Mutating a minibinder against Clostridium 6-carboxytetrahydropterin synthase

Target, Clostridium 6-carboxytetrahydropterin synthase: MNCNYKFKFYLNGRHSTTIGGKEQPMHPHTWELVLSVKSKSRELIKFKEFEQNVRNYLLEFEEKTFNSLDKFKESSCSTECVGIIIFKELKGYLDDKNILLEKIEISENPTRTFIIEN

Starting minibinder: GEKERLMKEADELMKELRGLELKSELLKHARKNAESEFKKAGVDKDEKDLEYLIAYAKDILEQYKEEQQ

Backbone model:
């Protein structure tokens, strides 16, 4: 039997993107992040601790202007790029805590979801 | 002037958002964020901040209309 957990988080940030060479206006966005995880050990995930660790990581983004963050100096701030950067960083951070991050689902609206998985 | 027009438009949009019955948790969080941004702008509002808020509120309304279809 293979058991996984899904955890939802909401992230508020600001970004602007470029379309057809034209910079779009800076605007706020709320992203839904769904993390699919499993323990790398025989121990069960400590839910409160896990949620707090993820929330602490997300403070680097919360209510920030993403275009000004060093993480996005060499990449765009599109929802897809935001998701990819978060996946890579969280995977490393959670590996240190014996938690395997298998998937992130990031949504900027209720009808479209971008999925990053191993 | 322009600032007063933008403030009136923002206020009307926020009233409309407040009255919506949102089903999506994402949109509920987005409305809460928009309300917070509107309150922060209440002390001394820049025209750019008001344009920013107006665009955000309109985006939430558009997403709501899509959800209803």

Every gain, loss or unchanged result below is a computational estimate, and the structures too are modelled rather than measured.

Candidate 1. E67A shortens a glutamate in binder helix 3 that only grazes target Pro110. Predicted affinity is about the same, so the starting design remains the baseline. Ala67 makes no lasting target contact, which suggests that the glutamate contributes little here.

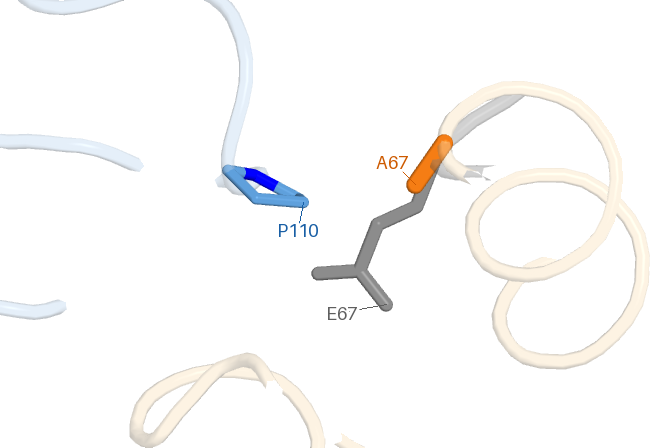
E67A beside target Pro110, with the old side chain in gray, the new one in orange and the target in blue. In every panel, a dashed line is a polar contact in that particular model; the text follows the consensus of the predictions, so the two can differ.

Candidate 2. Y52W enlarges a helix 3 aromatic that rests against target Arg14, Met26 and Pro28. The candidate is level with the baseline by the score and is not kept. Trp52 lies on target Pro25, Met26 and His27, while binder Lys45 comes close to the similarly charged target Arg14. One set of contacts seems to be traded for another of similar value.

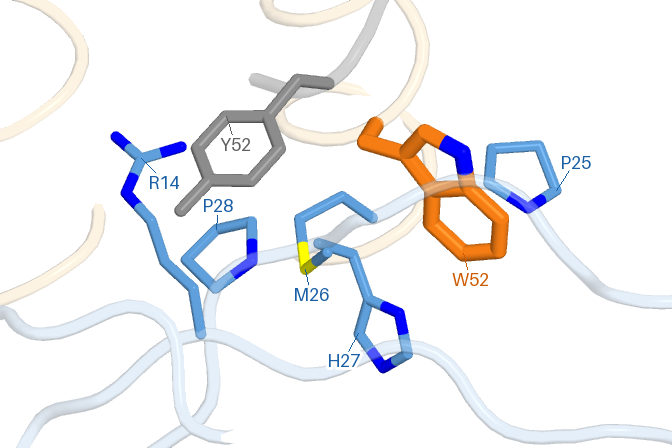
Y52W with target Arg14 and Pro25 through Pro28.

Candidate 3. E67M puts a flexible hydrophobic side chain in place of the glutamate that brushes target Pro110. No real change in affinity is expected, and the baseline stands. Met67 does pack against the proline, and binder Leu26 and Glu37 pick up contacts, while binder Tyr52 leaves target Arg14. Extra contacts evidently need not make a better design.

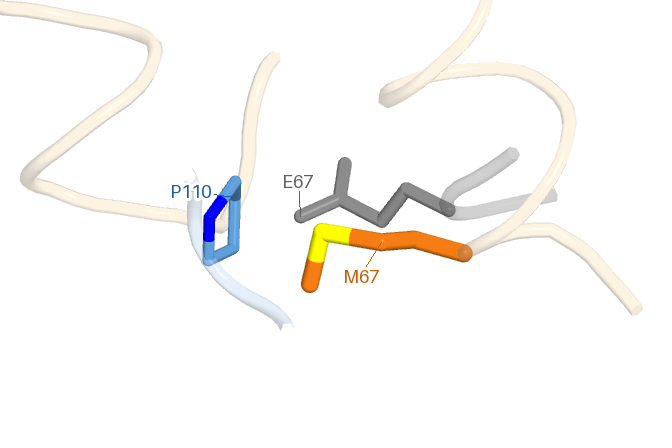
E67M next to target Pro110.

Candidate 4. A55Y and Y56F change neighbors in helix 3. Ala55 has no stable target contact, while Tyr56 touches target Pro28 and hydrogen bonds to Thr30. The result is a large predicted gain, and this pair becomes the baseline. Tyr55 hydrogen bonds to target Gln24 and covers Pro25 and His27. Phe56 gives up the hydrogen bond but sits against target Pro28 and His29, and binder Leu26 adds contacts with target Thr30, Trp31 and Pro110. Broader aromatic packing is a plausible cause, though the gain cannot be divided between the mutations.

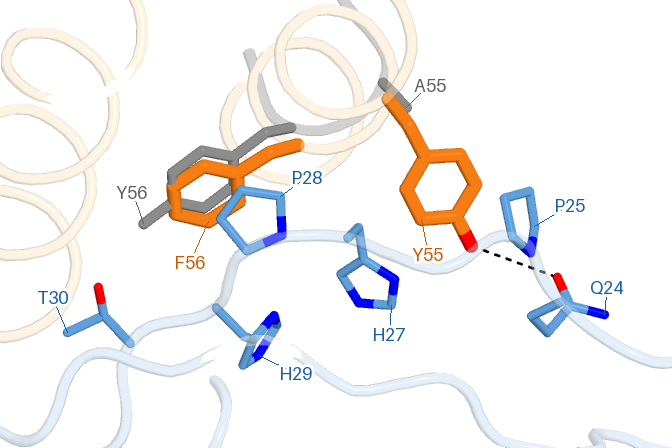
A55Y and Y56F with target Gln24, Pro25 and His27 through Thr30.

Candidate 5. Y55D puts a short acid in place of the ring that meets target Gln24, Pro25 and His27. This is expected to reduce affinity, so Tyr55 stays. Asp55 finds no steady partner, and binder Leu26 loses target Thr30, Trp31 and Pro110 while gaining Glu108. Aspartate is probably too short and too polar to cover the patch.

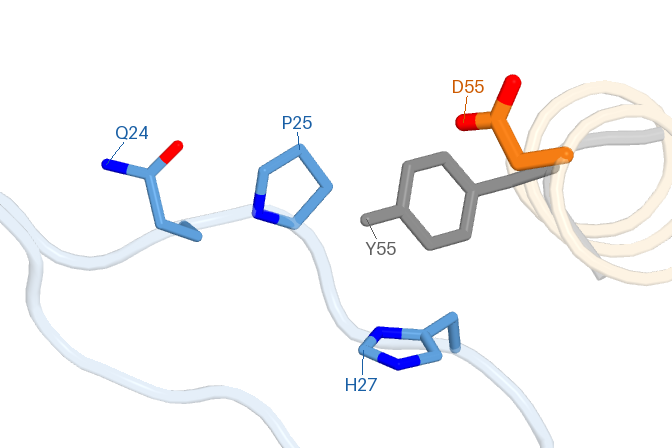
Y55D with target Gln24, Pro25 and His27.

Candidate 6. Y55H offers the same target patch a smaller ring, and E67D shortens the glutamate, which in this baseline packs against target Pro110. The pair is inferior by the score and is dropped. His55 retains only target His27, Asp67 just skims target Pro110 and Thr111, and binder Leu26 loses target Trp31. Thinner packing at either mutated position could be responsible.

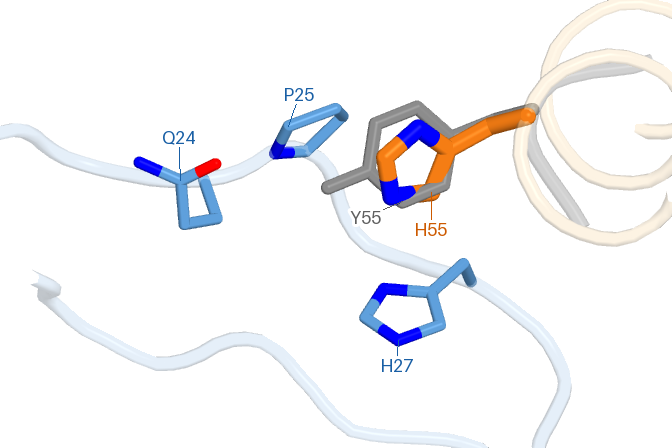
Y55H with target Gln24, Pro25 and His27.

Candidate 7. L26V shortens a helix 2 leucine nestled among target Tyr10, Thr30, Trp31, Ser107, Asn109 and Pro110, while E67I replaces the glutamate on Pro110. A large predicted loss follows, and neither is kept. The binder cannot be placed on the target with confidence, so there are no new contacts to read. Valine's shorter reach and poorer fit to helices make it a reasonable suspect, but Ile67 cannot be cleared.

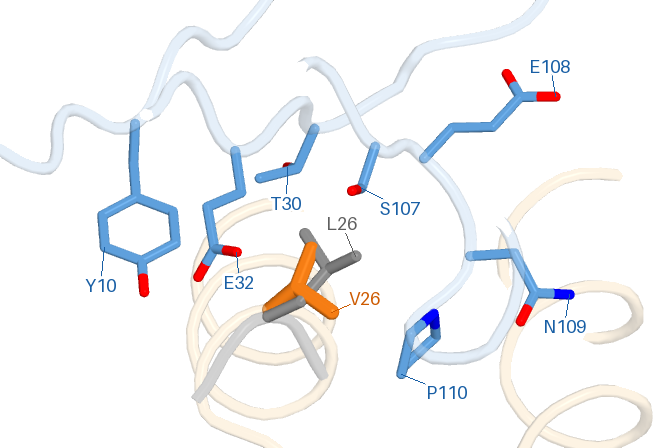
L26V with target Tyr10, Thr30, Glu32 and Ser107 through Pro110.

Candidate 8. L27Y enlarges a helix 2 leucine touching target Pro110, and F56Q replaces the ring on target Pro28 and His29. Together they are expected to reduce affinity, leaving the baseline as it is. Tyr27 still touches the proline, whereas Gln56 exchanges its packing for a hydrogen bond to target Thr30. Binder Leu26 also sheds contacts, although Tyr52 and Tyr55 gain some. The polar bond may not repay the lost packing, but the two mutations are not separated.

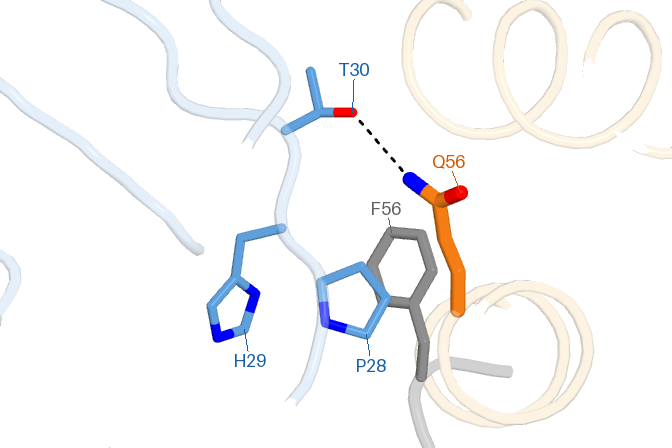
F56Q with target Pro28, His29 and Thr30.

Candidate 9. Y55H now comes alone, replacing the tyrosine that bonds to target Gln24 and lies over Pro25 and His27. By the score it is inferior, and the tyrosine is retained. His55 reaches only His27, with no contact changes elsewhere. This mutation is thus enough for a predicted loss without E67D, probably because the smaller ring spans less of the patch.

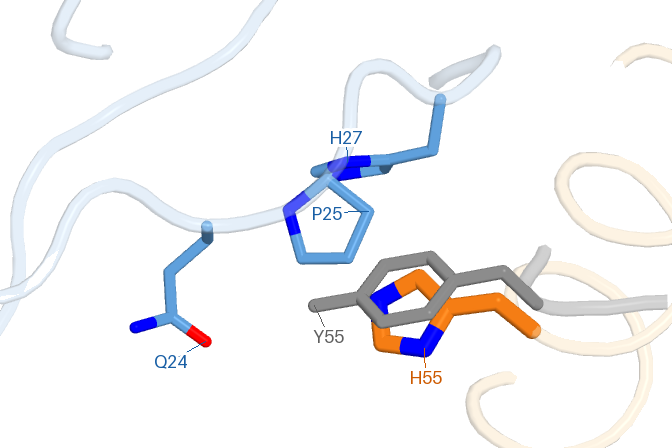
Y55H beside target Gln24, Pro25 and His27.

Candidate 10. L26F introduces a ring where leucine fits between the target's strands and its Asn109 and Pro110 loop. Predicted affinity falls sharply, so Leu26 stays. Phe26 keeps most of the leucine's partners, losing target Trp31 and adding Glu32 and Glu108, but binder Ser24 and Glu67 both come off target Pro110. The bulkier side chain may wedge this end of the interface apart.

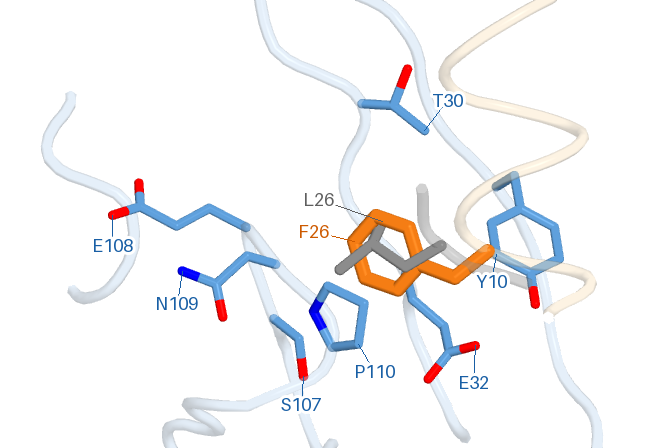
L26F among target Tyr10, Thr30, Glu32 and Ser107 through Pro110.

Candidate 11. A30L enlarges a helix 2 alanine that scarcely reaches target Thr30, and F56Q again takes the ring off target Pro28 and His29. This candidate is far inferior by the score and is discarded. No reliable binding arrangement emerges. The result is more severe than when F56Q accompanies L27Y, hinting that Leu30 crowds the interface, though it is not tested alone.

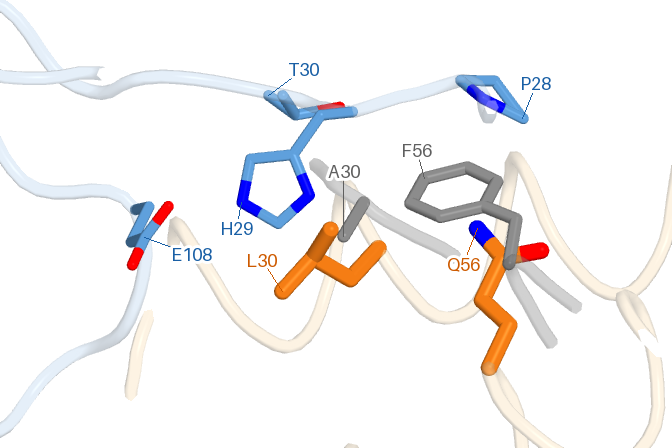
A30L and F56Q with target Pro28, His29, Thr30 and Glu108.

Candidate 12. Y52L replaces the tyrosine now resting on target Met26, while F56W enlarges the ring on target Pro28 and His29. The predicted loss is large, and the baseline holds. Leu52 only grazes target Met26, His27 and Pro28. Trp56 keeps the phenylalanine's partners, but binder Asn33 loses its hydrogen bond to the backbone of target His29. The bigger ring may disturb that bond, the leucine may pack too loosely, or both.

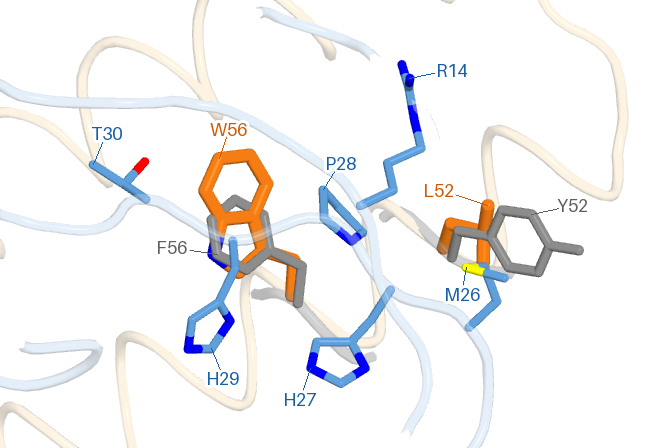
Y52L and F56W with target Arg14 and Met26 through Thr30.

Candidate 13. N33T changes a helix 2 asparagine that touches target Asn12 and hydrogen bonds to Thr30 and the His29 backbone. D49Q neutralizes a helix 3 aspartate that forms a salt bridge with target Arg14. The pair is expected to reduce affinity greatly and is not carried forward. The modelled complex is too uncertain to show new contacts. Threonine may be unable to reproduce the amide's hydrogen bonds, but removing the charge could matter too.

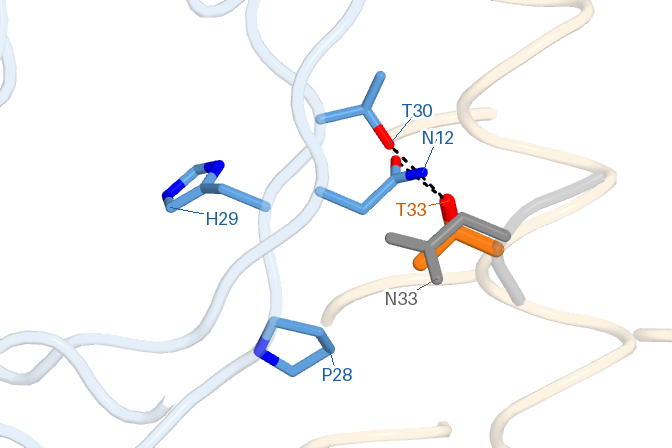
N33T with target Asn12, Pro28, His29 and Thr30.

Candidate 14. Q63S trims a helix 3 glutamine lying against target Asn109 and Pro110. It is superior by the score and becomes the baseline. Ser63 makes only glancing contact with those residues, while binder Leu26 gains target Glu108. The contacts do not clearly explain the result, though a small side chain might let the target loop settle more comfortably.

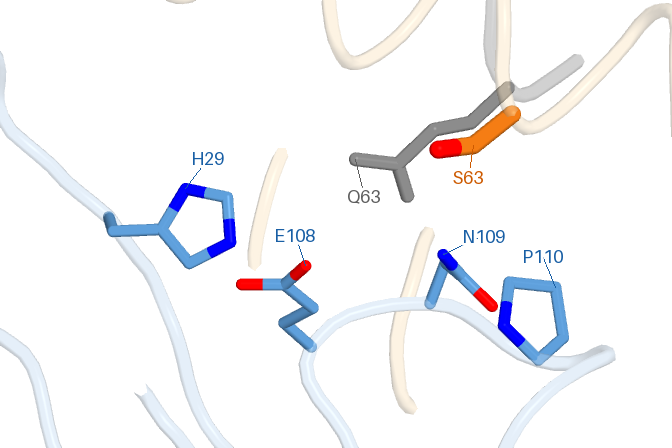
Q63S with target His29, Glu108, Asn109 and Pro110.

Candidate 15. Y52E places an acid where tyrosine currently touches target Met26 and His27, and K65R changes a helix 3 lysine with no persistent target contact. The combination is expected to enhance affinity, and both mutations join the baseline. Glu52 preserves the packing and forms a salt bridge with target Arg14, which binder Asp49 gives up. The bridge from binder Lys40 to target Glu63 also disappears. Since Arg65 still has no steady partner, the new charge pair is the likelier explanation, although it is not isolated.

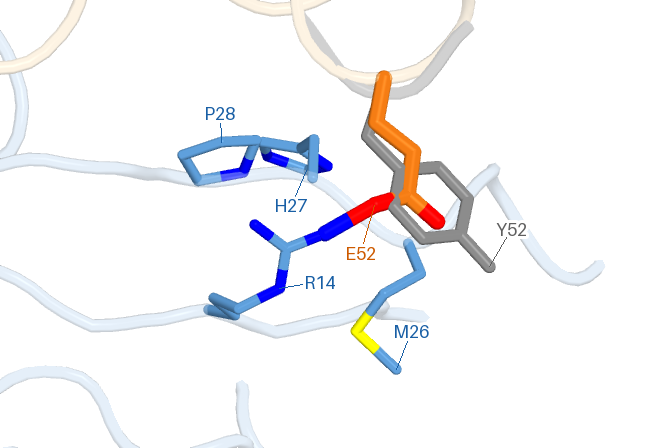
Y52E with target Arg14, Met26, His27 and Pro28.

Candidate 16. F56M substitutes a flexible chain for the ring on target Pro28 and His29, and E67V replaces the glutamate on target Pro110. The outcome is a predicted loss, so neither is adopted. Val67 maintains the proline contact, but Met56 holds only Pro28. Binder Asn33 loses its bond to the target His29 backbone, even as binder Lys40 regains its salt bridge. Weaker support around His29 seems the most likely cause, with a contribution from valine still possible.

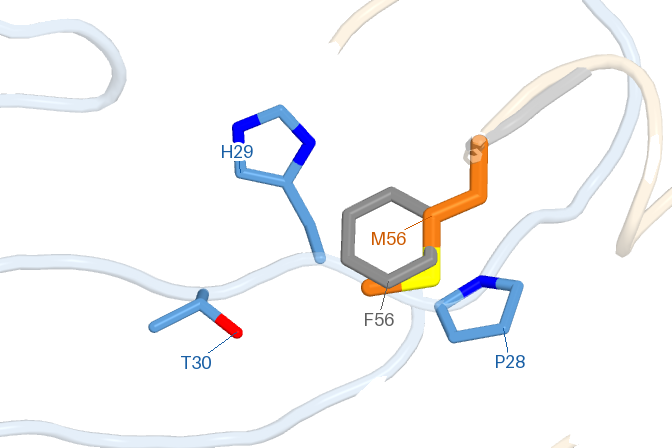
F56M with target Pro28, His29 and Thr30.

The best design overall is candidate 15, which carries Y52E, A55Y, Y56F, Q63S and K65R. It is far superior to the start by the score, and its interface is predicted with confidence.

Final sequence: GEKERLMKEADELMKELRGLELKSELLKHARKNAESEFKKAGVDKDEKDLEELIYFAKDILESYREEQQ

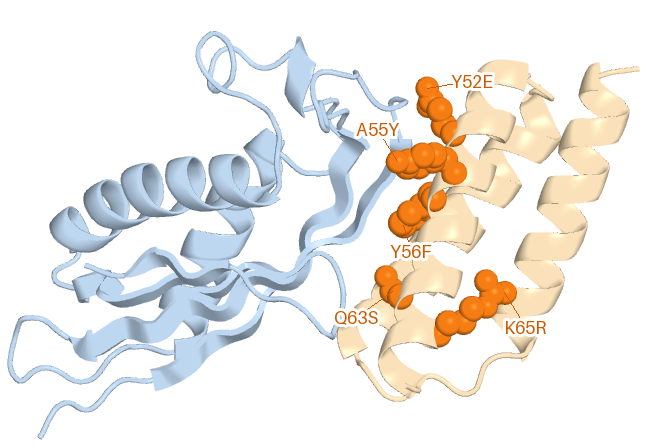
The final complex, with the target in pale blue, the binder in pale orange and side chains that differ from the start as orange spheres.

On binder helix 2, the predictions favor leucine at position 26, fitted between the target's strands and its Glu108 to Pro110 loop, with binder Ser24 and Leu27 also against Pro110. They support keeping Asn33, which hydrogen bonds to target Asn12, Thr30 and the His29 backbone, and a small residue at position 30, although the evidence for both comes from paired mutations.

On helix 3, they favor tyrosine at 55 over target Pro25 and His27, and phenylalanine at 56 over target Pro28 and His29. The tyrosine's bond to target Gln24 is absent from the final model, so its packing may matter more. Serine is preferred to glutamine at 63, and glutamate appears to suit 52, where it joins binder Glu37 in pairing with target Arg14. Position 67 seems less demanding, accepting alanine or methionine in the starting design.

The predictions argue against phenylalanine at 26 and aspartate or histidine at 55. From paired mutations, they also caution against valine at 26 and glutamine, methionine or tryptophan at 56. Overall, they favor side chains sized to each patch over those that simply touch more of the target.